Side-chain requirements of a nanobody against a tetratricopeptide repeat protein

A helical protein surface poses a mixed chemical problem: nonpolar side chains lie among charged and amide groups, and a binder must cover the former without stranding the latter away from water. The target here is a tetratricopeptide repeat-containing protein from Bacteroidota, and the binder is a 123-residue nanobody. All structures and binding outcomes described here are computed predictions, not measurements.

Target sequence: MNNDRLSHLLAFFEEDPDDPFNIYALATEYLKSDLTKSRVLFENLLQNHPDYLATYYHAAQLYFDLEEMELAKTTYLKGIETATIQKKDKALKELKGAYQLFLDELTED

Starting nanobody: QLQLVETGGGLVKPGGSLRLSCVVSGFNILPYYFAWVRQAPGKELEWVSTIIPIFGLTWYEDSVRGRFTISTDNAKNTLYLQMSSLKPEDTAVYYCARNRLRLGRNLDNLDPWGQGTQVTVSS

The predicted pose of the binder on its target:
Amino acid sequence: MNNDRLSHLLAFFEEDPDDPFNIYALATEYLKSDLTKSRVLFENLLQNHPDYLATYYHAAQLYFDLEEMELAKTTYLKGIETATIQKKDKALKELKGAYQLFLDELTED
Amino acid sequence: QLQLVETGGGLVKPGGSLRLSCVVSGFNILPYYFAWVRQAPGKELEWVSTIIPIFGLTWYEDSVRGRFTISTDNAKNTLYLQMSSLKPEDTAVYYCARNRLRLGRNLDNLDPWGQGTQVTVSS
Repeated sequence: MNNDRLSHLLAFFEEDPDDPFNIYALATEYLKSDLTKSRVLFENLLQNHPDYLATYYHAAQLYFDLEEMELAKTTYLKGIETATIQKKDKALKELKGAYQLFLDELTED
Repeated sequence: QLQLVETGGGLVKPGGSLRLSCVVSGFNILPYYFAWVRQAPGKELEWVSTIIPIFGLTWYEDSVRGRFTISTDNAKNTLYLQMSSLKPEDTAVYYCARNRLRLGRNLDNLDPWGQGTQVTVSS
């Protein structure tokens, strides 16, 4: 039961829809209930805020869950590149680990 | 083959109303952002309103807030701009456009565009 949280996140998004944190917070909340809306918001982040590093892990996982394998791969790789450029070592390690797990899933098919 | 076609413009007296339509073909409107923009004679393009149909959220430029309403009919793949309390300064060519990735105040991201419909508000 997250109607109050979703309502608050929608209000923040409506007030400042170009703020990447507001887009991200709403996108991650929709992962719980509406993957179509979550995808719209993560794709907004990928295109309008490519330096917003938090996007990449969740967007790639979402693409994998939706069976969009090429989009998932591309998103992991862009996230790794971005984390490297930003020198965010913890995020880089997490993205590389998630990417390796993704690759392992592809070869089990 | 992506196409937006505006209709519903015309000549009205101050205080009058018009409803503009934007029929979209070649893609579904639901997941995209859309804007109405206008250009008065000899002026730069001005953002008027934005809608994100899947979220039901709308935004308006300050001078039209309370007078204009943007909406959609998703079954007809059509956007509308209901204009009321029209003023001479609302005279312009009105365009609908898809905002590819951004909220409508950034006019550089609008693609595709319609051909426009003339609205003239005069005594």

Numbering runs sequentially along each chain and follows no antibody convention. Each round makes one or two replacements in the parent, the best design up to that point.

1. W59N in CDR2 and L103K in CDR3 alter the starting design, which has no reliable placement on the target and hence no assignable contacts. Against the target, the pair makes for a worse predicted binder. The variant is also unplaced, so contacts cannot explain the decline, and neither replacement is kept.

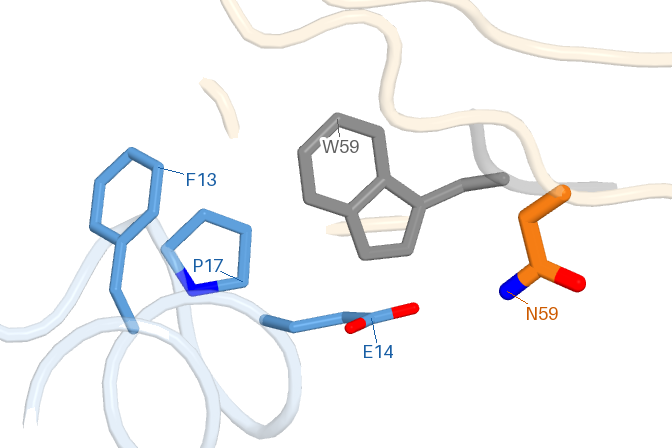
W59N near target Phe13, Glu14 and Pro17, with the old side chain in gray, the new one in orange and target residues in blue. Dashes in these pictures mark polar contacts in a single prediction; the text counts only contacts that most of the models share.

2. L57H puts an imidazole in place of a CDR2 leucine whose partners are likewise undefined. The model flags L57H for a loss of affinity. No dependable binding mode emerges to suggest why, and the starting design remains the parent.

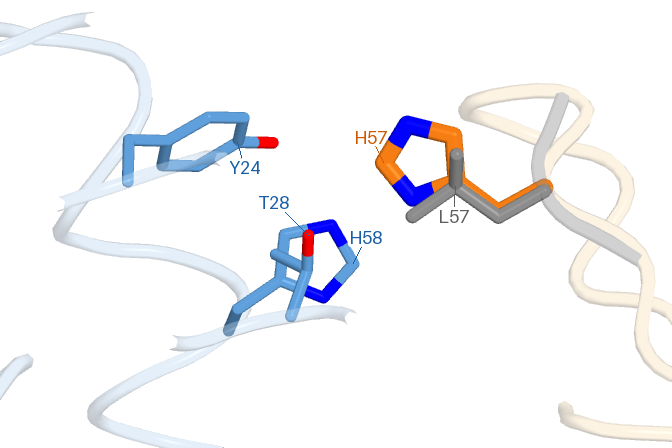
L57H with target Tyr24, Thr28 and His58, the parent superimposed on the variant's pose.

3. R100L removes a positive charge from CDR3, at a position with no established contacts. Once it is introduced, the nanobody is predicted to become a tighter binder. It now adopts a defined pose, with the Leu100 backbone hydrogen-bonded to target Asn48. Since that bond needs no particular side chain, the gain may come from shedding the length or charge of arginine. R100L is carried forward.

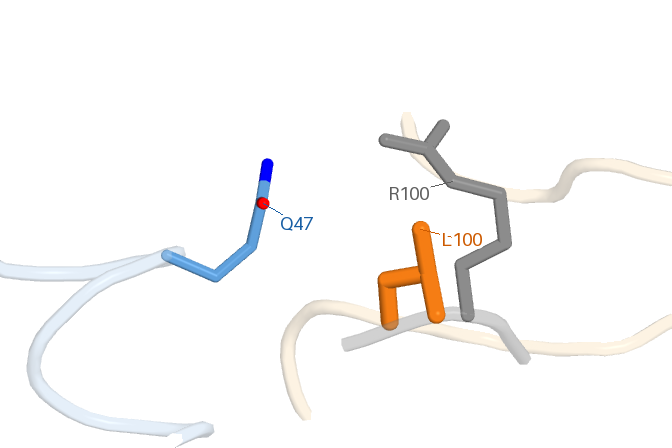
R100L beside target Gln47.

4. P31D replaces a CDR1 proline that only grazes target Val40, and F55V a CDR2 ring that rests against target Tyr30, Lys37 and Leu41. The net prediction is much poorer binding, and the pair is discarded. The pose is no longer defined. Valine may be too short to cover the nonpolar patch, or aspartate may be unwelcome near it, but the two effects cannot be separated.

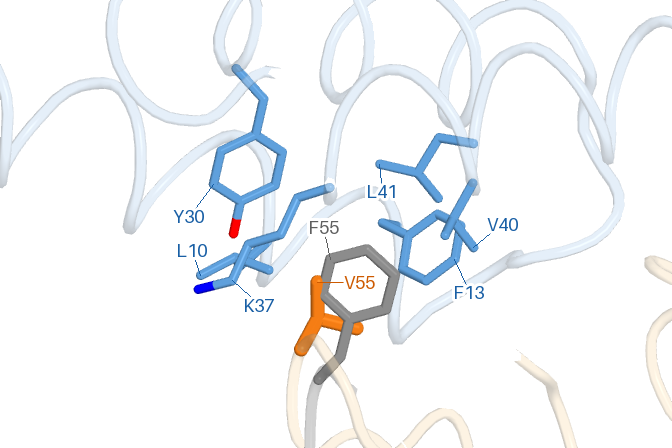
F55V among target Phe13, Tyr30, Lys37 and Leu41.

5. L57Y enlarges a leucine that, in the current parent, lies against target Phe13 and Glu14. The expected effect on affinity is strongly detrimental. The variant cannot be placed with confidence and is dropped. Since histidine also fared worse here, the position seems to suit an aliphatic side chain better than a rigid ring bearing polar atoms.

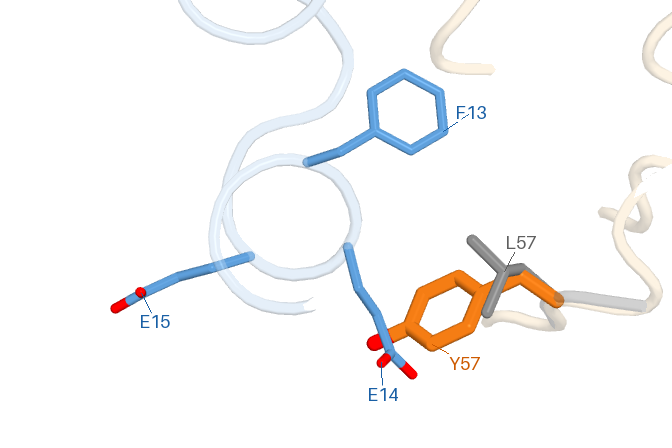
L57Y with target Phe13, Glu14 and Glu15, the variant superimposed on the parent's pose.

6. P31A changes the proline at the edge of target Val40, while L101Y replaces a CDR3 leucine that meets target Asn48 through packing and a backbone hydrogen bond. Together they make for a better modelled binder, and both are retained. Ala31 remains marginal, whereas Tyr101 spreads across target Val40, Glu43, Asn44 and Gln47, hydrogen-bonding to Glu43 and, through its backbone, to Asn44 and Asn48. Elsewhere, the binder's Leu103 backbone bonds to target Asp18 and its Asn109 to target Asn48, although its Trp59 loses a bond to the target's Glu14 backbone. A broad ring with a polar tip plausibly suits this mixed surface, but alanine may also contribute.

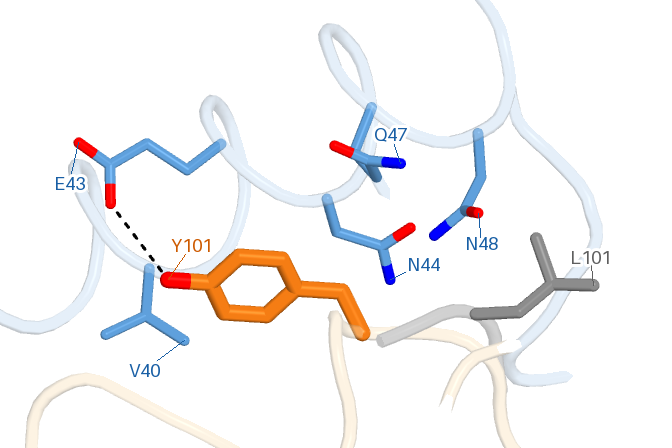
L101Y with target Val40, Glu43, Asn44, Gln47 and Asn48.

7. I52M alters a CDR2 contact with target Phe13, and L103Y a leucine that touches target Pro17 while its backbone bonds to Asp18. The prediction flags a large loss of affinity, so the parent stands. No trustworthy pose remains. Methionine's flexibility or tyrosine's bulk beside the target loop could be responsible.

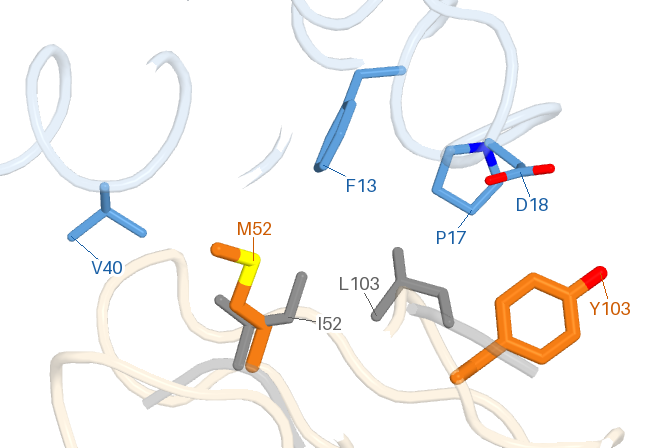
L103Y and I52M with target Phe13, Pro17, Asp18 and Val40.

8. I54F replaces a CDR2 isoleucine seated on target Thr36, Lys37 and Val40, and L57Y the leucine on target Phe13 and Glu14. With both introduced, the nanobody becomes a far weaker binder in the model. Its placement is uncertain, and the pair is rejected. L57Y was already very costly alone, so little can be concluded about the phenylalanine.

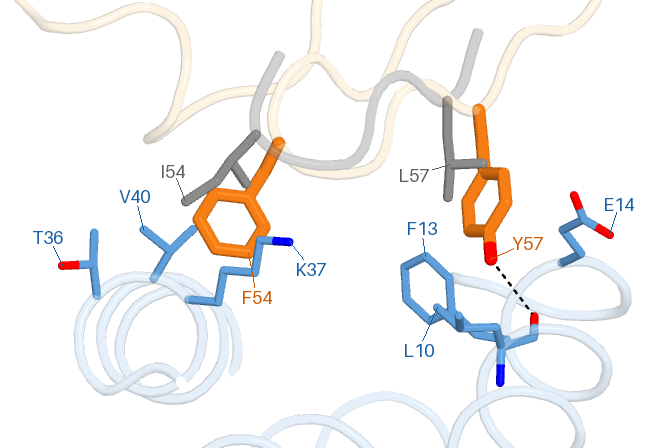
I54F and L57Y with target Phe13, Glu14, Thr36, Lys37 and Val40.

9. R102Y exchanges a CDR3 arginine that packs against and hydrogen-bonds to target Asn48. On balance, predicted binding is essentially unaffected. Tyr102 lies on target Asp18 instead, and the binder's Gly104 backbone gains a bond to that aspartate, while binder Tyr101 leaves target Val40. These gains and losses may roughly cancel, and the parent keeps its arginine.

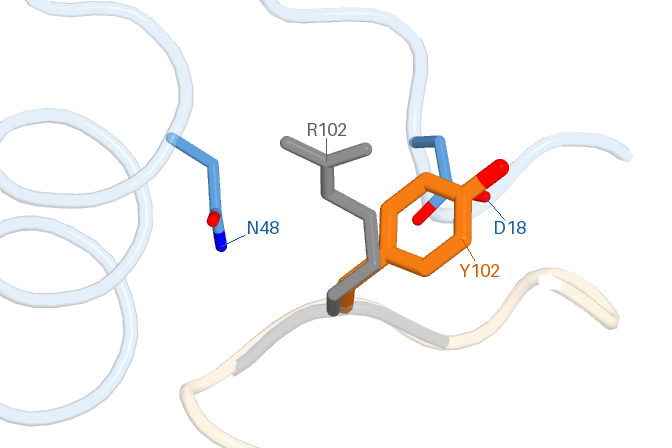
R102Y with target Asp18 and Asn48.

10. I54Q substitutes an amide for the hydrocarbon lying on target Thr36, Lys37 and Val40. The computed effect on affinity is severely detrimental, and isoleucine stays. The variant has no settled pose. The methyl groups of threonine and valine and the methylenes of lysine form a nonpolar surface, where glutamine would probably give up water without finding compensating hydrogen bonds.

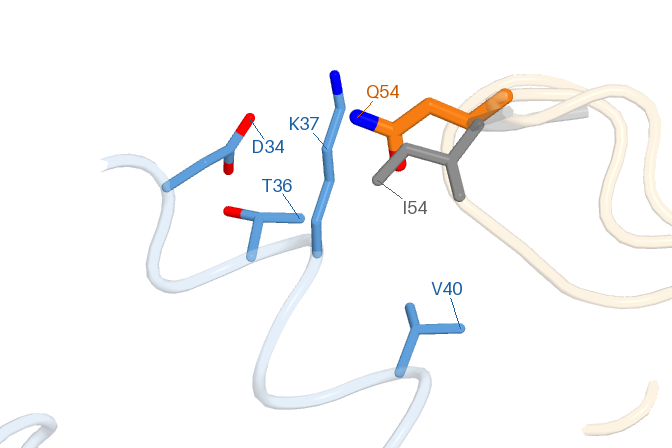
I54Q with target Asp34, Thr36, Lys37 and Val40.

11. I54F again changes the isoleucine on target Thr36, Lys37 and Val40, now with L100Y at the residue whose backbone bonds to target Asn48. The combination makes for a far worse predicted binder and is set aside. The complex is poorly defined. Either ring might crowd its surroundings, but neither is tested alone.

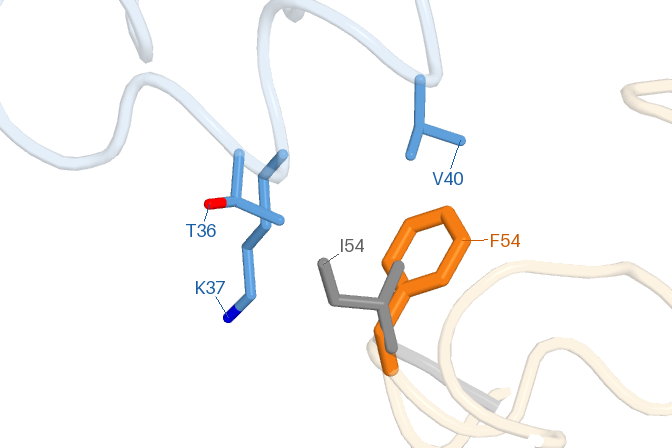
I54F with target Thr36, Lys37 and Val40.

12. Y33K replaces a CDR1 tyrosine hydrogen-bonded to target Asn44, and L100N the leucine linked by its backbone to target Asn48. The model flags a steep fall in affinity, leaving the parent unchanged. No reliable contacts can be read. A flexible, charged lysine is probably a poor substitute for the phenol, although the asparagine may share responsibility.

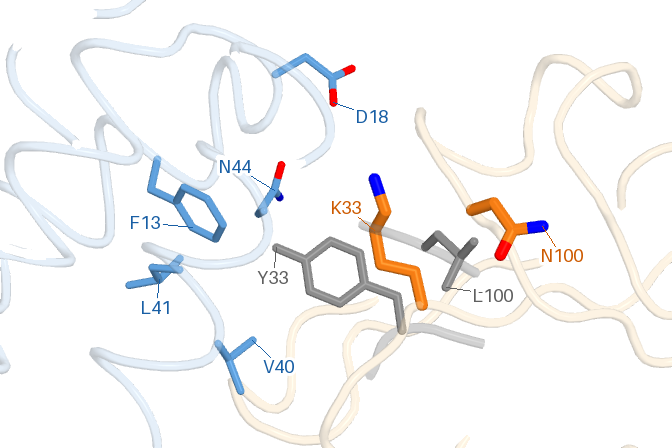
Y33K and L100N with target Phe13, Asp18, Val40, Leu41 and Asn44.

13. I52V shortens the side chain on target Phe13, while I54R places a charge at the contact with target Thr36, Lys37 and Val40. Once they are introduced, binding is expected to become far weaker. The pose is unresolved and neither is kept. Arginine on a nonpolar patch beside a lysine would fit the intolerance of polarity inferred in round 10, though valine may also loosen the packing.

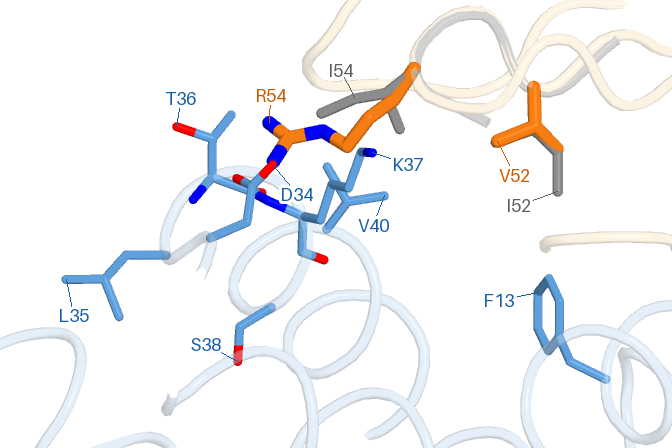
I54R and I52V with target Phe13, Thr36, Lys37 and Val40, the variant superimposed on the parent's pose.

14. F55L removes the ring on target Tyr30, Lys37 and Leu41, and Y101N the tyrosine that engages the target helix from Val40 to Asn48. The overall prediction is poorer binding, so the parent is retained. Leu55 still reaches target Tyr30 and Lys37, trading Leu41 for Phe13, but Asn101 holds no persistent contact. Binder Trp59 regains its bond to the target's Glu14 backbone, while binder Leu57 leaves Glu14 and binder Asn109 loses its bond to target Asn48. The missing tyrosine contacts are a plausible cost, though the leucine's share is unknown.

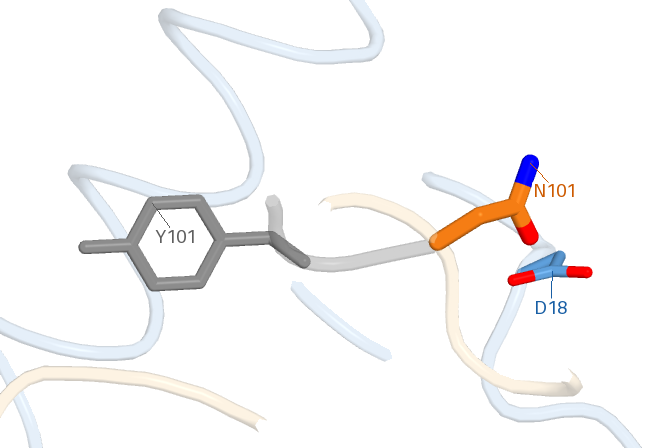
Y101N with target Asp18, the parent superimposed on the variant's pose.

15. Y33A truncates the tyrosine that hydrogen-bonds to target Asn44. Its predicted effect on affinity is highly detrimental, and it is not adopted. Ala33 has no lasting partner and the nanobody shifts: its Tyr101 loses both packing and bonding with target Glu43, and its Leu103 backbone releases target Asp18. Tyr33 therefore appears to help position CDR3 as well as supplying its own bond.

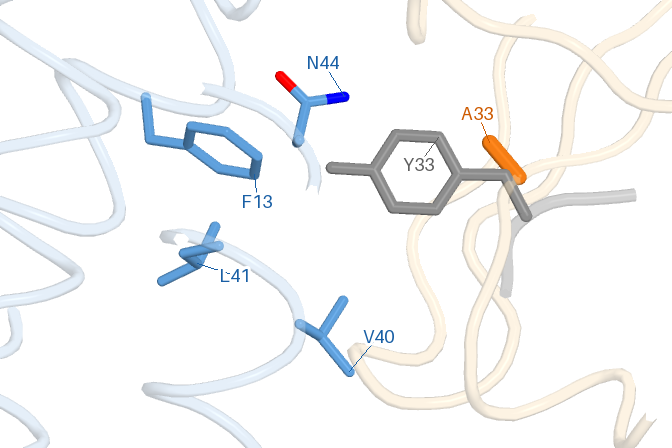
Y33A with target Phe13, Val40, Leu41 and Asn44.

16. L103F enlarges the leucine that rests on target Pro17 and bonds through its backbone to Asp18. The calculation flags a loss of affinity, and leucine remains. Phe103 packs against both of these loop residues but lacks the hydrogen bond, and binder Tyr101 loses contact with target Val40. The ring may hold the CDR3 backbone away from its polar partner, at a cost that extra packing does not repay.

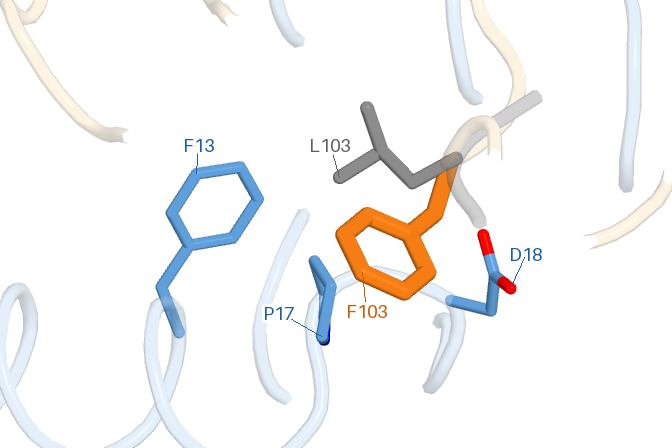
L103F with target Phe13, Pro17 and Asp18.

17. Y33R and Y101N replace two tyrosines, the first bonded to target Asn44 and the second engaging target Val40, Glu43, Asn44, Gln47 and Asn48. The result is much poorer modelled binding, and both are discarded. Arg33 bonds to the target's Pro17 backbone and forms a salt bridge with its Asp18, while Asn101 merely touches target Asn48. Other contacts rearrange: binder Phe55 gains target Phe13, for example, and binder Ile54 loses target Thr36. The new ion pair apparently cannot make up for the two rings.

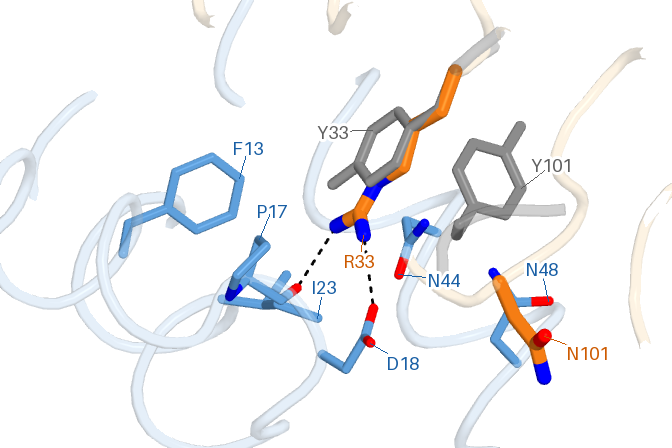
Y101N and Y33R with target Pro17, Asp18, Asn44 and Asn48, the parent superimposed on the variant's pose.

18. I52W and L57M change two residues that share target Phe13, the leucine also touching target Glu14. With these in place, the nanobody is predicted to bind far more weakly, and the parent stands. No credible pose is found. An indole may be too large for the space beside the target's ring, although the methionine's effect is not isolated.

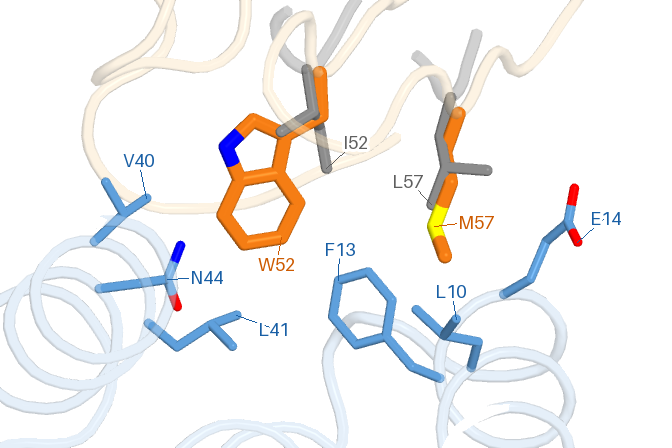
L57M and I52W with target Leu10, Phe13, Glu14, Val40 and Leu41.

19. L100H replaces the leucine whose backbone bonds to target Asn48, and L103G the one that touches target Pro17 and bonds through its backbone to Asp18. The net prediction is greatly improved binding, and both are kept. His100 and Gly103 preserve the backbone bonds, while position 103 gives up its packing, so the contacts do not explain the gain. Glycine may let CDR3 settle with less strain, consistent with the poorer results of variants carrying lysine, tyrosine or phenylalanine there, but histidine could matter as much.

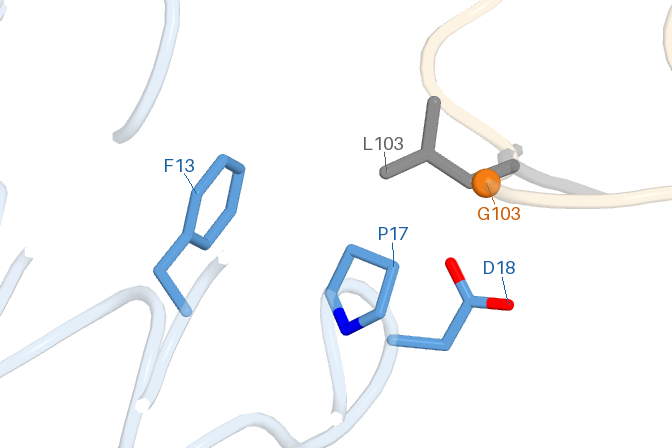
L103G with target Phe13, Pro17 and Asp18.

The best design overall is that of round 19, which differs from the start by P31A, R100H (by way of leucine), L101Y and L103G. It has a confidently modelled interface and is predicted to bind far better than the starting nanobody.

Final nanobody: QLQLVETGGGLVKPGGSLRLSCVVSGFNILAYYFAWVRQAPGKELEWVSTIIPIFGLTWYEDSVRGRFTISTDNAKNTLYLQMSSLKPEDTAVYYCARNHYRGGRNLDNLDPWGQGTQVTVSS

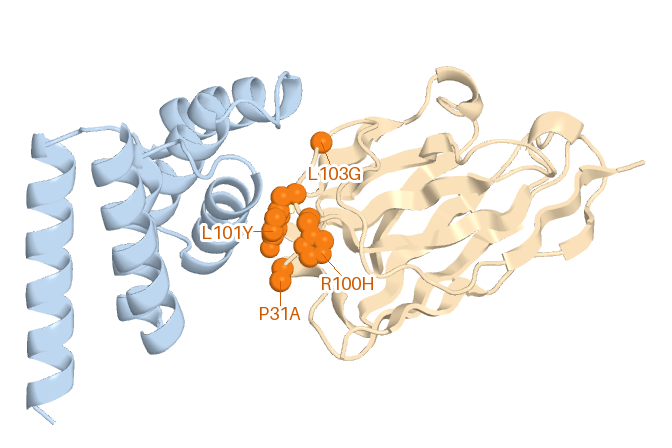
The whole final complex, with the target in pale blue, the binder in pale orange and side chains that differ from the start as orange spheres.

The predictions favor a binder that brings a closely fitted, nonpolar CDR2 to this target. Binder Ile52 and Leu57 cover target Phe13, Ile54 sits on target Thr36, Lys37 and Val40, Phe55 on target Tyr30, Lys37 and Leu41, and Trp59 on target Glu14 and Pro17. Single replacements support aliphatic side chains at binder positions 54 and 57, whereas the preferences at 52, 55 and 59 rest on paired changes.

For the polar part of the site, the predictions favor tyrosines at binder positions 33 and 101, hydrogen-bonded to target Asn44 and Glu43 respectively. CDR3 also works through its backbone, reaching target Asn48 from His100 and Tyr101 and target Asp18 from Gly103, with binder Asn109 adding a bond to Asn48. Histidine at 100 and glycine at 103 are favored as a pair, and position 102 accepts either arginine or tyrosine. The binder changes to avoid are polar side chains at 54, polar rings at 57, arginine at 100, added bulk at 103 and removal of the tyrosine at 33 or, less certainly, at 101.